# Designing a minibinder against a Micrococcales nucleoside deaminase

The site on this nucleoside deaminase from Micrococcales posed a problem of mixed chemistry. Acidic and basic side chains lay close together among small hydrophobic patches, so a binder had to cover nonpolar surface while accommodating charges of both signs.

Target sequence: MLREWTETGLAAALREAEDGVAEGGMPFGAAILHGGEVIALGRNRQVQRGDFLAHAETEAIRDCIERHGRVPEGAVLVATEGPCAMCAGAALITGVRSAIVGEVHHFAGHVSQLRTEGVHVEIVDDRACIDLVTRFRADHADLWARYSAG

Starting design, a 91-residue minibinder: QPPPFPQLKTPEAREEYRRQRARESFRKIEELMRKLEENGGGDTPENRKIRADIRYYFLQVDRALKRIDDPELVRRYERLRREFEELERRR

This is the structural model for those sequences.
């Protein structure tokens, strides 16, 4: 996997997270890569939609399926934060075999579940992803307490 | 700590933010299409990346426009889509 794909995917996912926060939501974003190109996007919309299940990863997967009919073979799920159990399951049932995770400092997620099922997972420890959540938690502790998985 | 990490509070402010982000993406598309034309539009590694970036910004705008009612921005999006398709047809 080229480092350029990782940088491209995380930048797209991070923009989703930042735009989501600006709109009043939680600081989580996702993207789907295929062939080094961003083909779908998602952001957490739990606050905006009043829906505790409205996670960035599932939005990105849904966006991908709507645009392309499926998650194509060789697609990479990119998330700014470790995916929860629900999102890991959504990735598995839609055929995701590779994932890039921006950081697990604030939430470890269910990376082990994905790896057990044979998904390759790269954890980047990306400073921008870590710092976004650090700043959000400092400025919006009430939202974090209400809507975060951790 | 850096300055507070503000969130927009009204539907109107959130919609204007989406418009501004869409306009940013439009400018990027226009800039990248000019660069593609200056390069001659061939199938080179640089041009493949430019094309992928153009498609990415179209994806950004498409998602933003689903959440705003702005016919002028929709018309601009459709015009740029047609221009890009014509540019690709000529290569």
């Amino acid at each position: 996997m080229l480092r350029e794909w990782t940088e491209t995917g995380l930048a797209a996912a991070l923009r989703e997270a930042e735009d989501g926060v600006a709109e009043g939501g939680m600081p989580f974003g996702a993207a789907i890569l295929h062939g080094g190109e961003v083909i779908a996007l998602g952001r957490n919309r739990q606050v905006q939609r009043g829906d505790f299940l409205a996670h960035a990863e599932t939005e990105a997967i849904r966006d991908c399926i709507e645009r392309h009919g499926r998650v194509p073979e060789g697609a990479v799920l990119v998330a700014t934060e470790g995916p929860c159990a629900m999102c890991a399951g959504a990735a598995l049932i839609t055929g995701v075999r590779s994932a890039i995770v921006g950081e697990v400092h604030h939430f470890a997620g269910h990376v082990s579940q994905l790896r057990t099922e044979g998904v390759h997972v790269e954890i980047v420890d990306d400073r921008a992803c870590i710092d976004l959540v650090t700043r959000f938690r400092a400025d919006h502790a009430d939202l974090w307490a209400r809507y975060s998985a951790g | 700590q850096p300055p507070p990490f503000p969130q927009l509070k009204t539907p109107e402010a959130r919609e204007e933010y989406r418009r501004q982000r869409a306009r940013e993406s439009f400018r990027k598309i226009e800039e990248l299409m000019r660069k593609l034309e200056e390069n001659g539009g061939g199938d080179t590694p640089e041009n493949r990346k430019i094309r992928a970036d153009i498609r990415y910004y179209f994806l950004q705008v498409d998602r933003a426009l689903k959440r705003i009612d702005d016919p002028e921005l929709v018309r601009r999006y459709e015009r740029l889509r047609r221009e890009f398709e014509e540019l690709e047809r000529r290569r």

All structures and binding effects described here were computed, so however plausible, they remain untested predictions. Each trial made one or more replacements in the current lead, the best design up to that point, and was judged against it.

## Trial 1: R91A

The predicted effect of R91A was neutral. Neither arginine nor alanine at the binder's C-terminus made steady contact with the target, and the replacement was not kept.

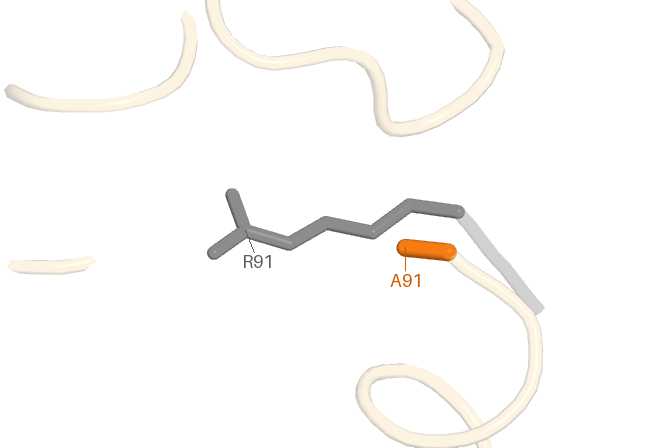
R91A is shown with no target residue near enough to draw; close-ups colour the old side chain gray, the new one orange and target residues blue. These views use one predicted model apiece and draw its polar contacts as dashes; the text counts only contacts that most of the models share.

## Trial 2: F5L

F5L had a strongly negative predicted effect. Phe5, in the binder's N-terminal loop, had rested against target Val21, Leu132, Arg135, Phe136 and Asp139. Leucine kept most of this packing, but the backbone hydrogen bond to target His140 disappeared, as did those from binder Gln7 to the target backbone at Val21 and Gly25. The flat ring may have seated this loop better than a branched side chain could.

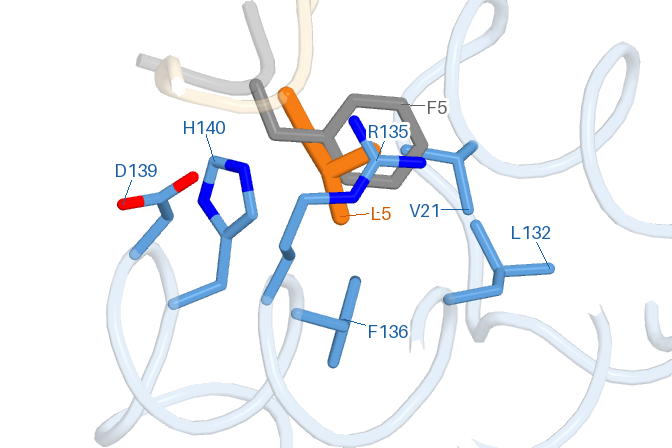
F5L is shown with target Val21, Leu132, Arg135, Phe136, Asp139 and His140.

## Trial 3: D62Q

For D62Q, the predicted effect was large and negative. Asp62, on the binder's second helix, had formed a salt bridge with target Arg67, whereas the glutamine variant could not be docked with confidence. An amide can hydrogen-bond but carries no charge, which suggested that the ion pair mattered.

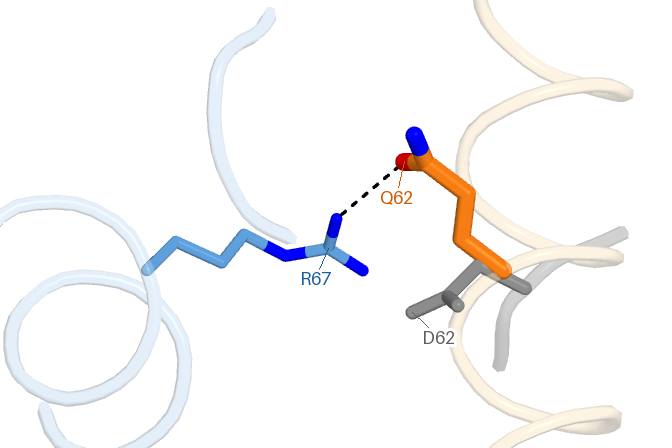
D62Q is shown with target Arg67.

## Trial 4: R21H

R21H produced a strongly negative predicted effect. Arg21, on the binder's first helix, had formed a salt bridge with target Asp19 despite lying near the like-charged target Arg15. Histidine hydrogen-bonded to both, but the salt bridge was gone, along with hydrogen bonds from binder Phe5 and Gln7. A short, mostly neutral side chain apparently could not stand in for a long cation.

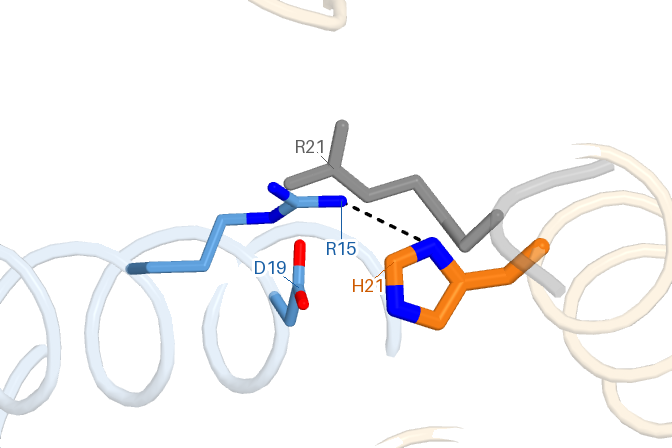
R21H is shown with target Arg15 and Asp19.

## Trial 5: L59F

The predicted effect of L59F was sharply negative. Leu59, on the binder's second helix, had lain against the target strand from Val38 to Leu41 and against target Arg67. Phenylalanine left no reliable model of the complex, perhaps because its rigid ring was too bulky for that space.

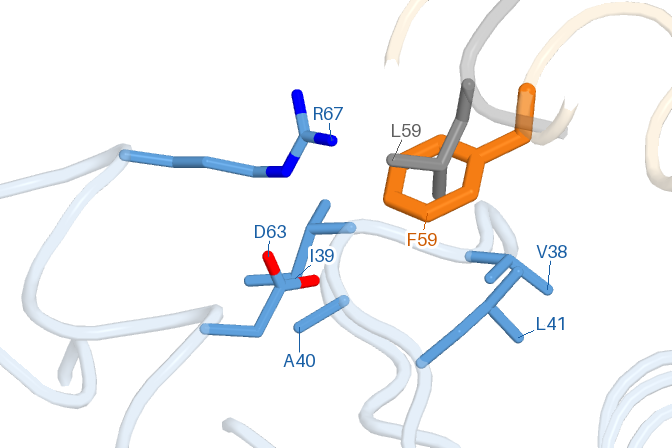
L59F is shown with target Val38 through Leu41, Asp63 and Arg67.

## Trial 6: F5Y

With F5Y, the predicted effect was strongly negative. Binder Phe5 had occupied the largely hydrophobic patch around target Val21 and Phe136, but the tyrosine variant found no convincing binding mode. The added hydroxyl may have lacked room or a polar partner. Together with F5L, this suggested that neither hydrophobicity nor aromaticity alone was sufficient.

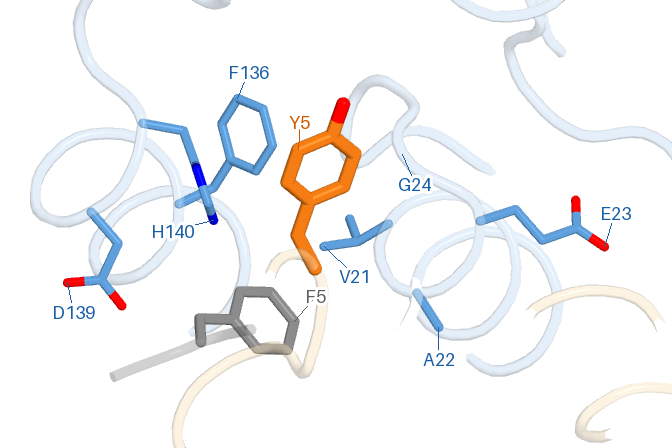
F5Y is shown, laid onto the earlier design's pose, with target Val21, Phe136, Asp139 and His140.

## Trial 7: Y17R

Y17R had a large negative predicted effect. Tyr17, on the binder's first helix, had hydrogen-bonded to target Asp19 while leaning on that residue and target Ala22. Arginine offered a complementary charge, yet the variant's placement was uncertain. The ring's combination of flat packing and a positioned hydroxyl was probably worth more.

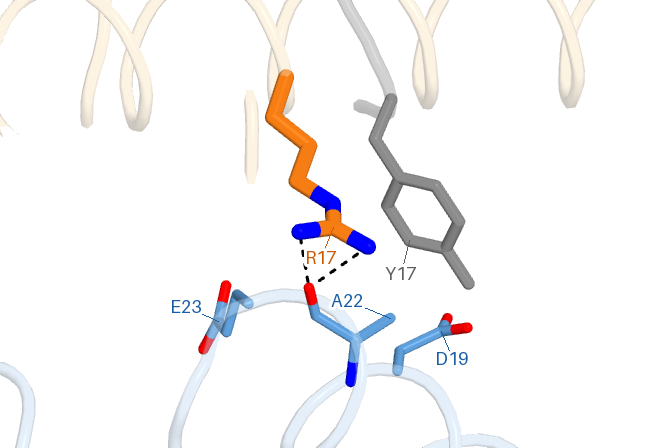
Y17R is shown with target Asp19, Ala22 and Glu23.

## Trial 8: R63K

The predicted effect of R63K was strongly negative. Arg63, on the binder's second helix, had formed salt bridges with target Glu16, Glu59 and Asp63. Lysine kept a hydrogen bond to the backbone of target Leu41 but lost those bridges, and the binder shifted, drawing its Phe5 away from target Val21, Leu132 and Arg135. Arginine's broad guanidinium group can engage several carboxylates at once, which likely made it more useful than charge alone.

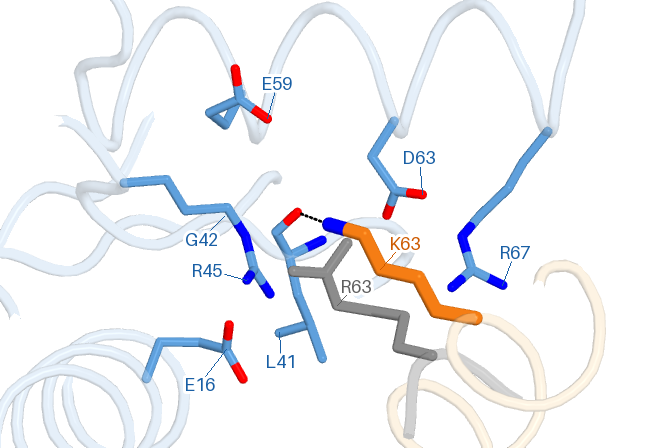
R63K is shown with target Glu16, Leu41, Glu59 and Asp63.

## Trial 9: P6G, R18F, S25D and Q60A

Together, P6G, R18F, S25D and Q60A had a positive predicted effect, and this variant became the current lead. On the binder's first helix, Phe18 exchanged arginine's salt bridge with target Glu23 for packing against target Asp19 and Glu23. Asp25 turned serine's hydrogen bond with target Arg15 into a salt bridge. On the second helix, Ala60 gave up most of glutamine's contact with target Arg15 and Leu41, while binder loop position 6 only grazed the target before and after.

Elsewhere, binder Arg67 paired with target Glu23, and binder Phe5 lost some packing. Better charge matching may have helped, but no single replacement could be credited.

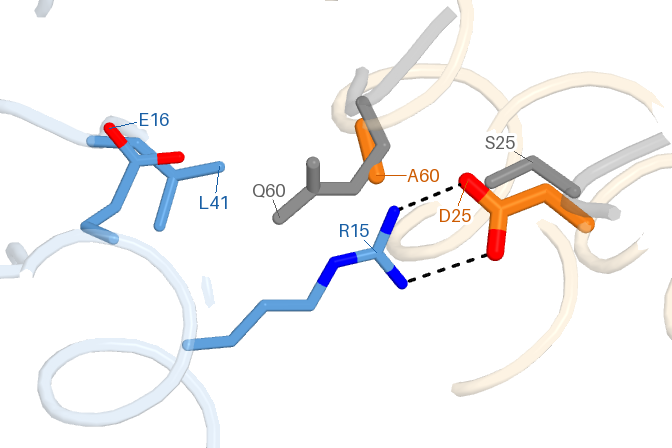
Q60A and S25D are shown with target Arg15, Glu16 and Leu41.

## Trial 10: Y17H, F18W, R55H and R63E

The combined predicted effect of Y17H, F18W, R55H and R63E was strongly negative. No dependable complex emerged. Binder Tyr17 and Phe18 had covered the area around target Asp19, and binder Arg55, on the second helix, had paired with target Glu37. Glu63 would have faced the target's acidic Glu16 and Asp63, making repulsion a plausible cause, though the replacements could not be separated.

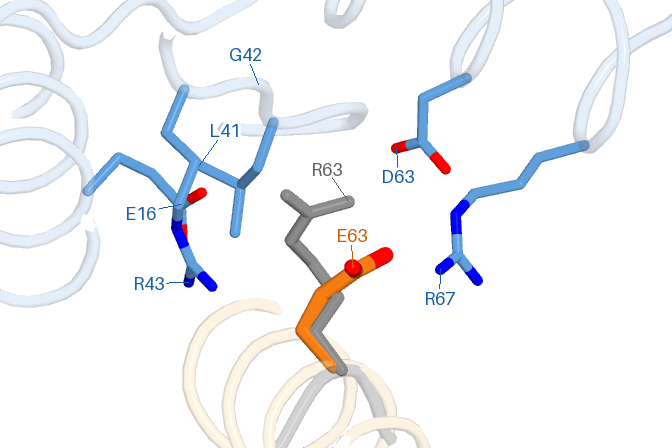
R63E is shown, laid onto the earlier design's pose, with target Glu16, Leu41, Arg43 and Asp63.

## Trial 11: A52Y

A52Y was essentially neutral in its predicted effect and was not kept. Ala52, on the binder's second helix, had touched target Glu37. Tyrosine also reached target Gly36 and hydrogen-bonded to the backbone of target Gly35, while binder Leu59 lost contact with target Ile39. The position evidently had room for a ring, but the added contacts brought no net benefit.

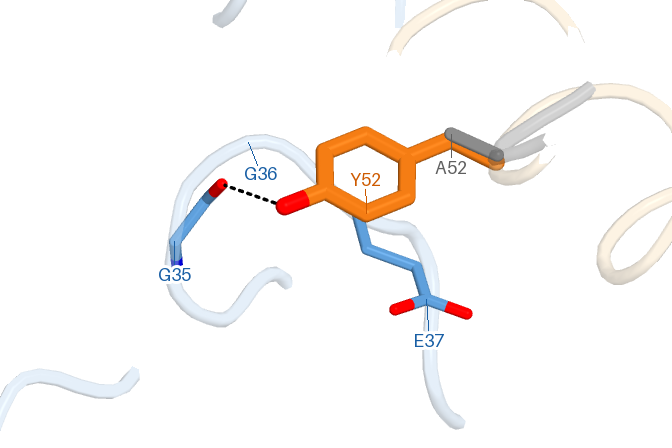
A52Y is shown with target Gly35, Gly36 and Glu37.

## Trial 12: R21D and Y56F

Pairing R21D with Y56F gave a large negative predicted effect. The variant had no trustworthy bound arrangement. Binder Arg21 had bridged to target Glu18 and Asp19, which aspartate would be expected to repel. Tyr56, on the binder's second helix, had nestled against target Ala12, Val38 and Leu41. Charge reversal seemed the likelier cause, given R21H, but removal of the hydroxyl was never tested alone.

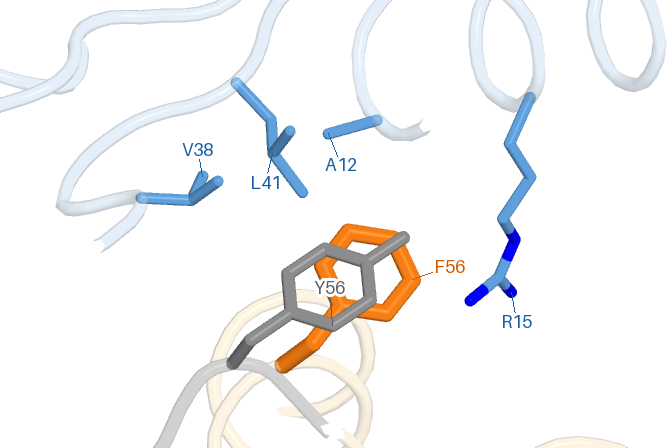
Y56F is shown with target Ala12, Arg15, Val38 and Leu41.

## Trial 13: F5L and R63Y

For F5L with R63Y, the predicted effect was negative. Binder Tyr63 lay against target Glu16, Leu41 and Asp63 without arginine's salt bridges. Binder Leu5 actually touched more of the target than Phe5 had in the current lead, adding Val21 and Phe136. Either replacement could have contributed, since both positions had already proved sensitive, and the contacts did not explain why the loss was milder than with F5L alone in the starting design.

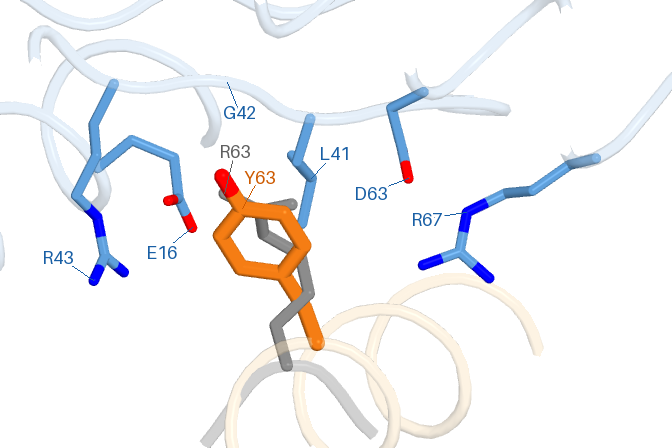
R63Y is shown with target Glu16, Leu41, Arg43 and Asp63.

## Trial 14: D62E

D62E had a positive predicted effect and was carried forward. Binder Glu62 kept the salt bridge with target Arg67, although binder Leu59 lost contact with target Ala40 and Leu41. The longer side chain may have improved the geometry of the ion pair, but the contacts alone did not account for the gain. Since the similarly sized glutamine had fared poorly, the negative charge appeared to be the key requirement.

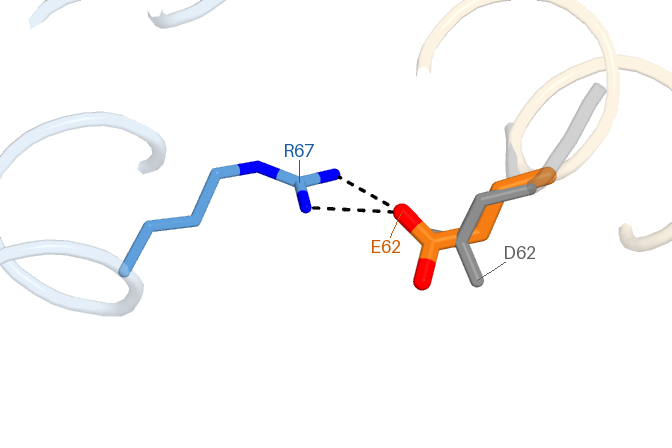
D62E is shown with target Arg67.

## Trial 15: P71E

The predicted effect of P71E was negligible, so the current lead stayed in place. Position 71, on the binder's third helix, had no lasting contact with the target as either proline or glutamate.

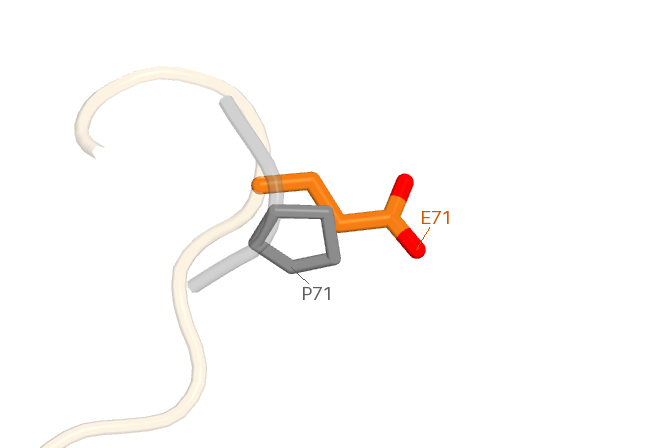
P71E is shown with no target residue near enough to draw.

## Trial 16: Q1G and L8P

Q1G and L8P together had a positive predicted effect, and both were kept. Binder position 1 stayed clear of the target. In the same loop, Pro8 preserved leucine's packing on target Ala22 but lost the backbone hydrogen bond, as expected for a residue without an amide hydrogen. Binder Arg14 and Gln7 gained hydrogen bonds to the target backbone at Ala22 and Val21, respectively, and binder Phe18 reached target Ala22. Proline may have stiffened the loop in a useful shape, though its contribution was not isolated.

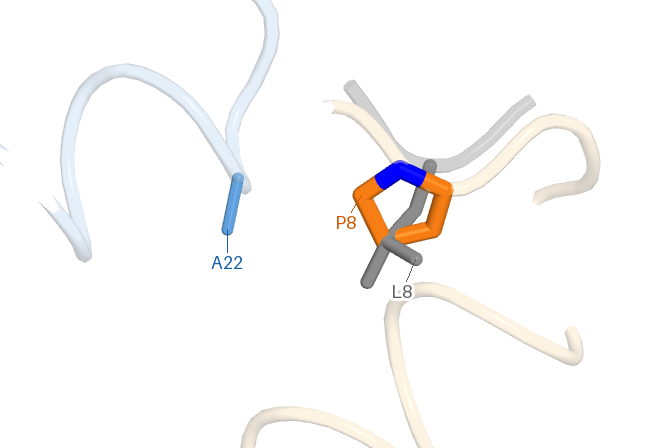
L8P is shown with target Ala22.

## The final design

The best design came from trial 16 and carried Q1G, P6G, L8P, R18F, S25D, Q60A and D62E. Their overall predicted effect relative to the start was strongly positive, and the interface was modelled with confidence.

Final sequence: GPPPFGQPKTPEAREEYFRQRAREDFRKIEELMRKLEENGGGDTPENRKIRADIRYYFLAVERALKRIDDPELVRRYERLRREFEELERRR

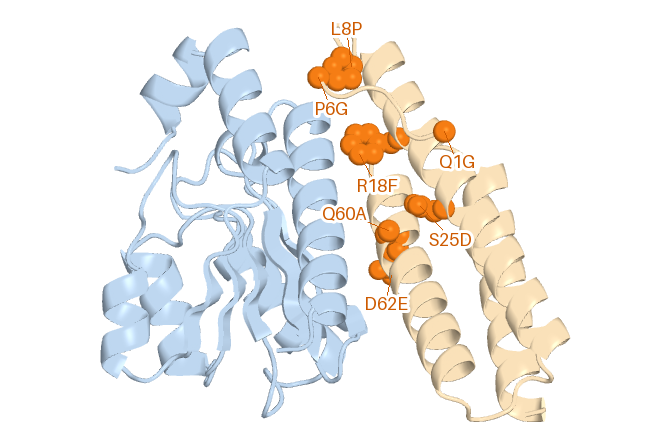
The final complex is shown with the target pale blue, the binder pale orange and side chains that differ from the start as orange spheres.

## What this target wants from a binder

The predictions favored specific shapes at the packing positions: binder Phe5 against target Val21, Leu132 and Arg135, binder Tyr17 over target Asp19 and Ala22, and binder Leu59 on the target strand at Val38 and Ile39. Binder Tyr56 covered neighbouring nonpolar surface, though it was not tested separately.

They also favored locally matched charges: arginine at binder position 21 facing target Glu18 and Asp19, arginine at 63 facing target Glu16, and an acid at 62, preferably glutamate, facing target Arg67. Binder Pro8, Phe18 and Asp25 belonged to favorable combinations, without individual proof of benefit.

The changes to avoid, on these predictions, were removing those charges, replacing binder Tyr17 with arginine, and making seemingly conservative swaps such as F5L, F5Y, L59F and R63K. The replacements tried at binder positions 52, 71 and 91 made little predicted difference.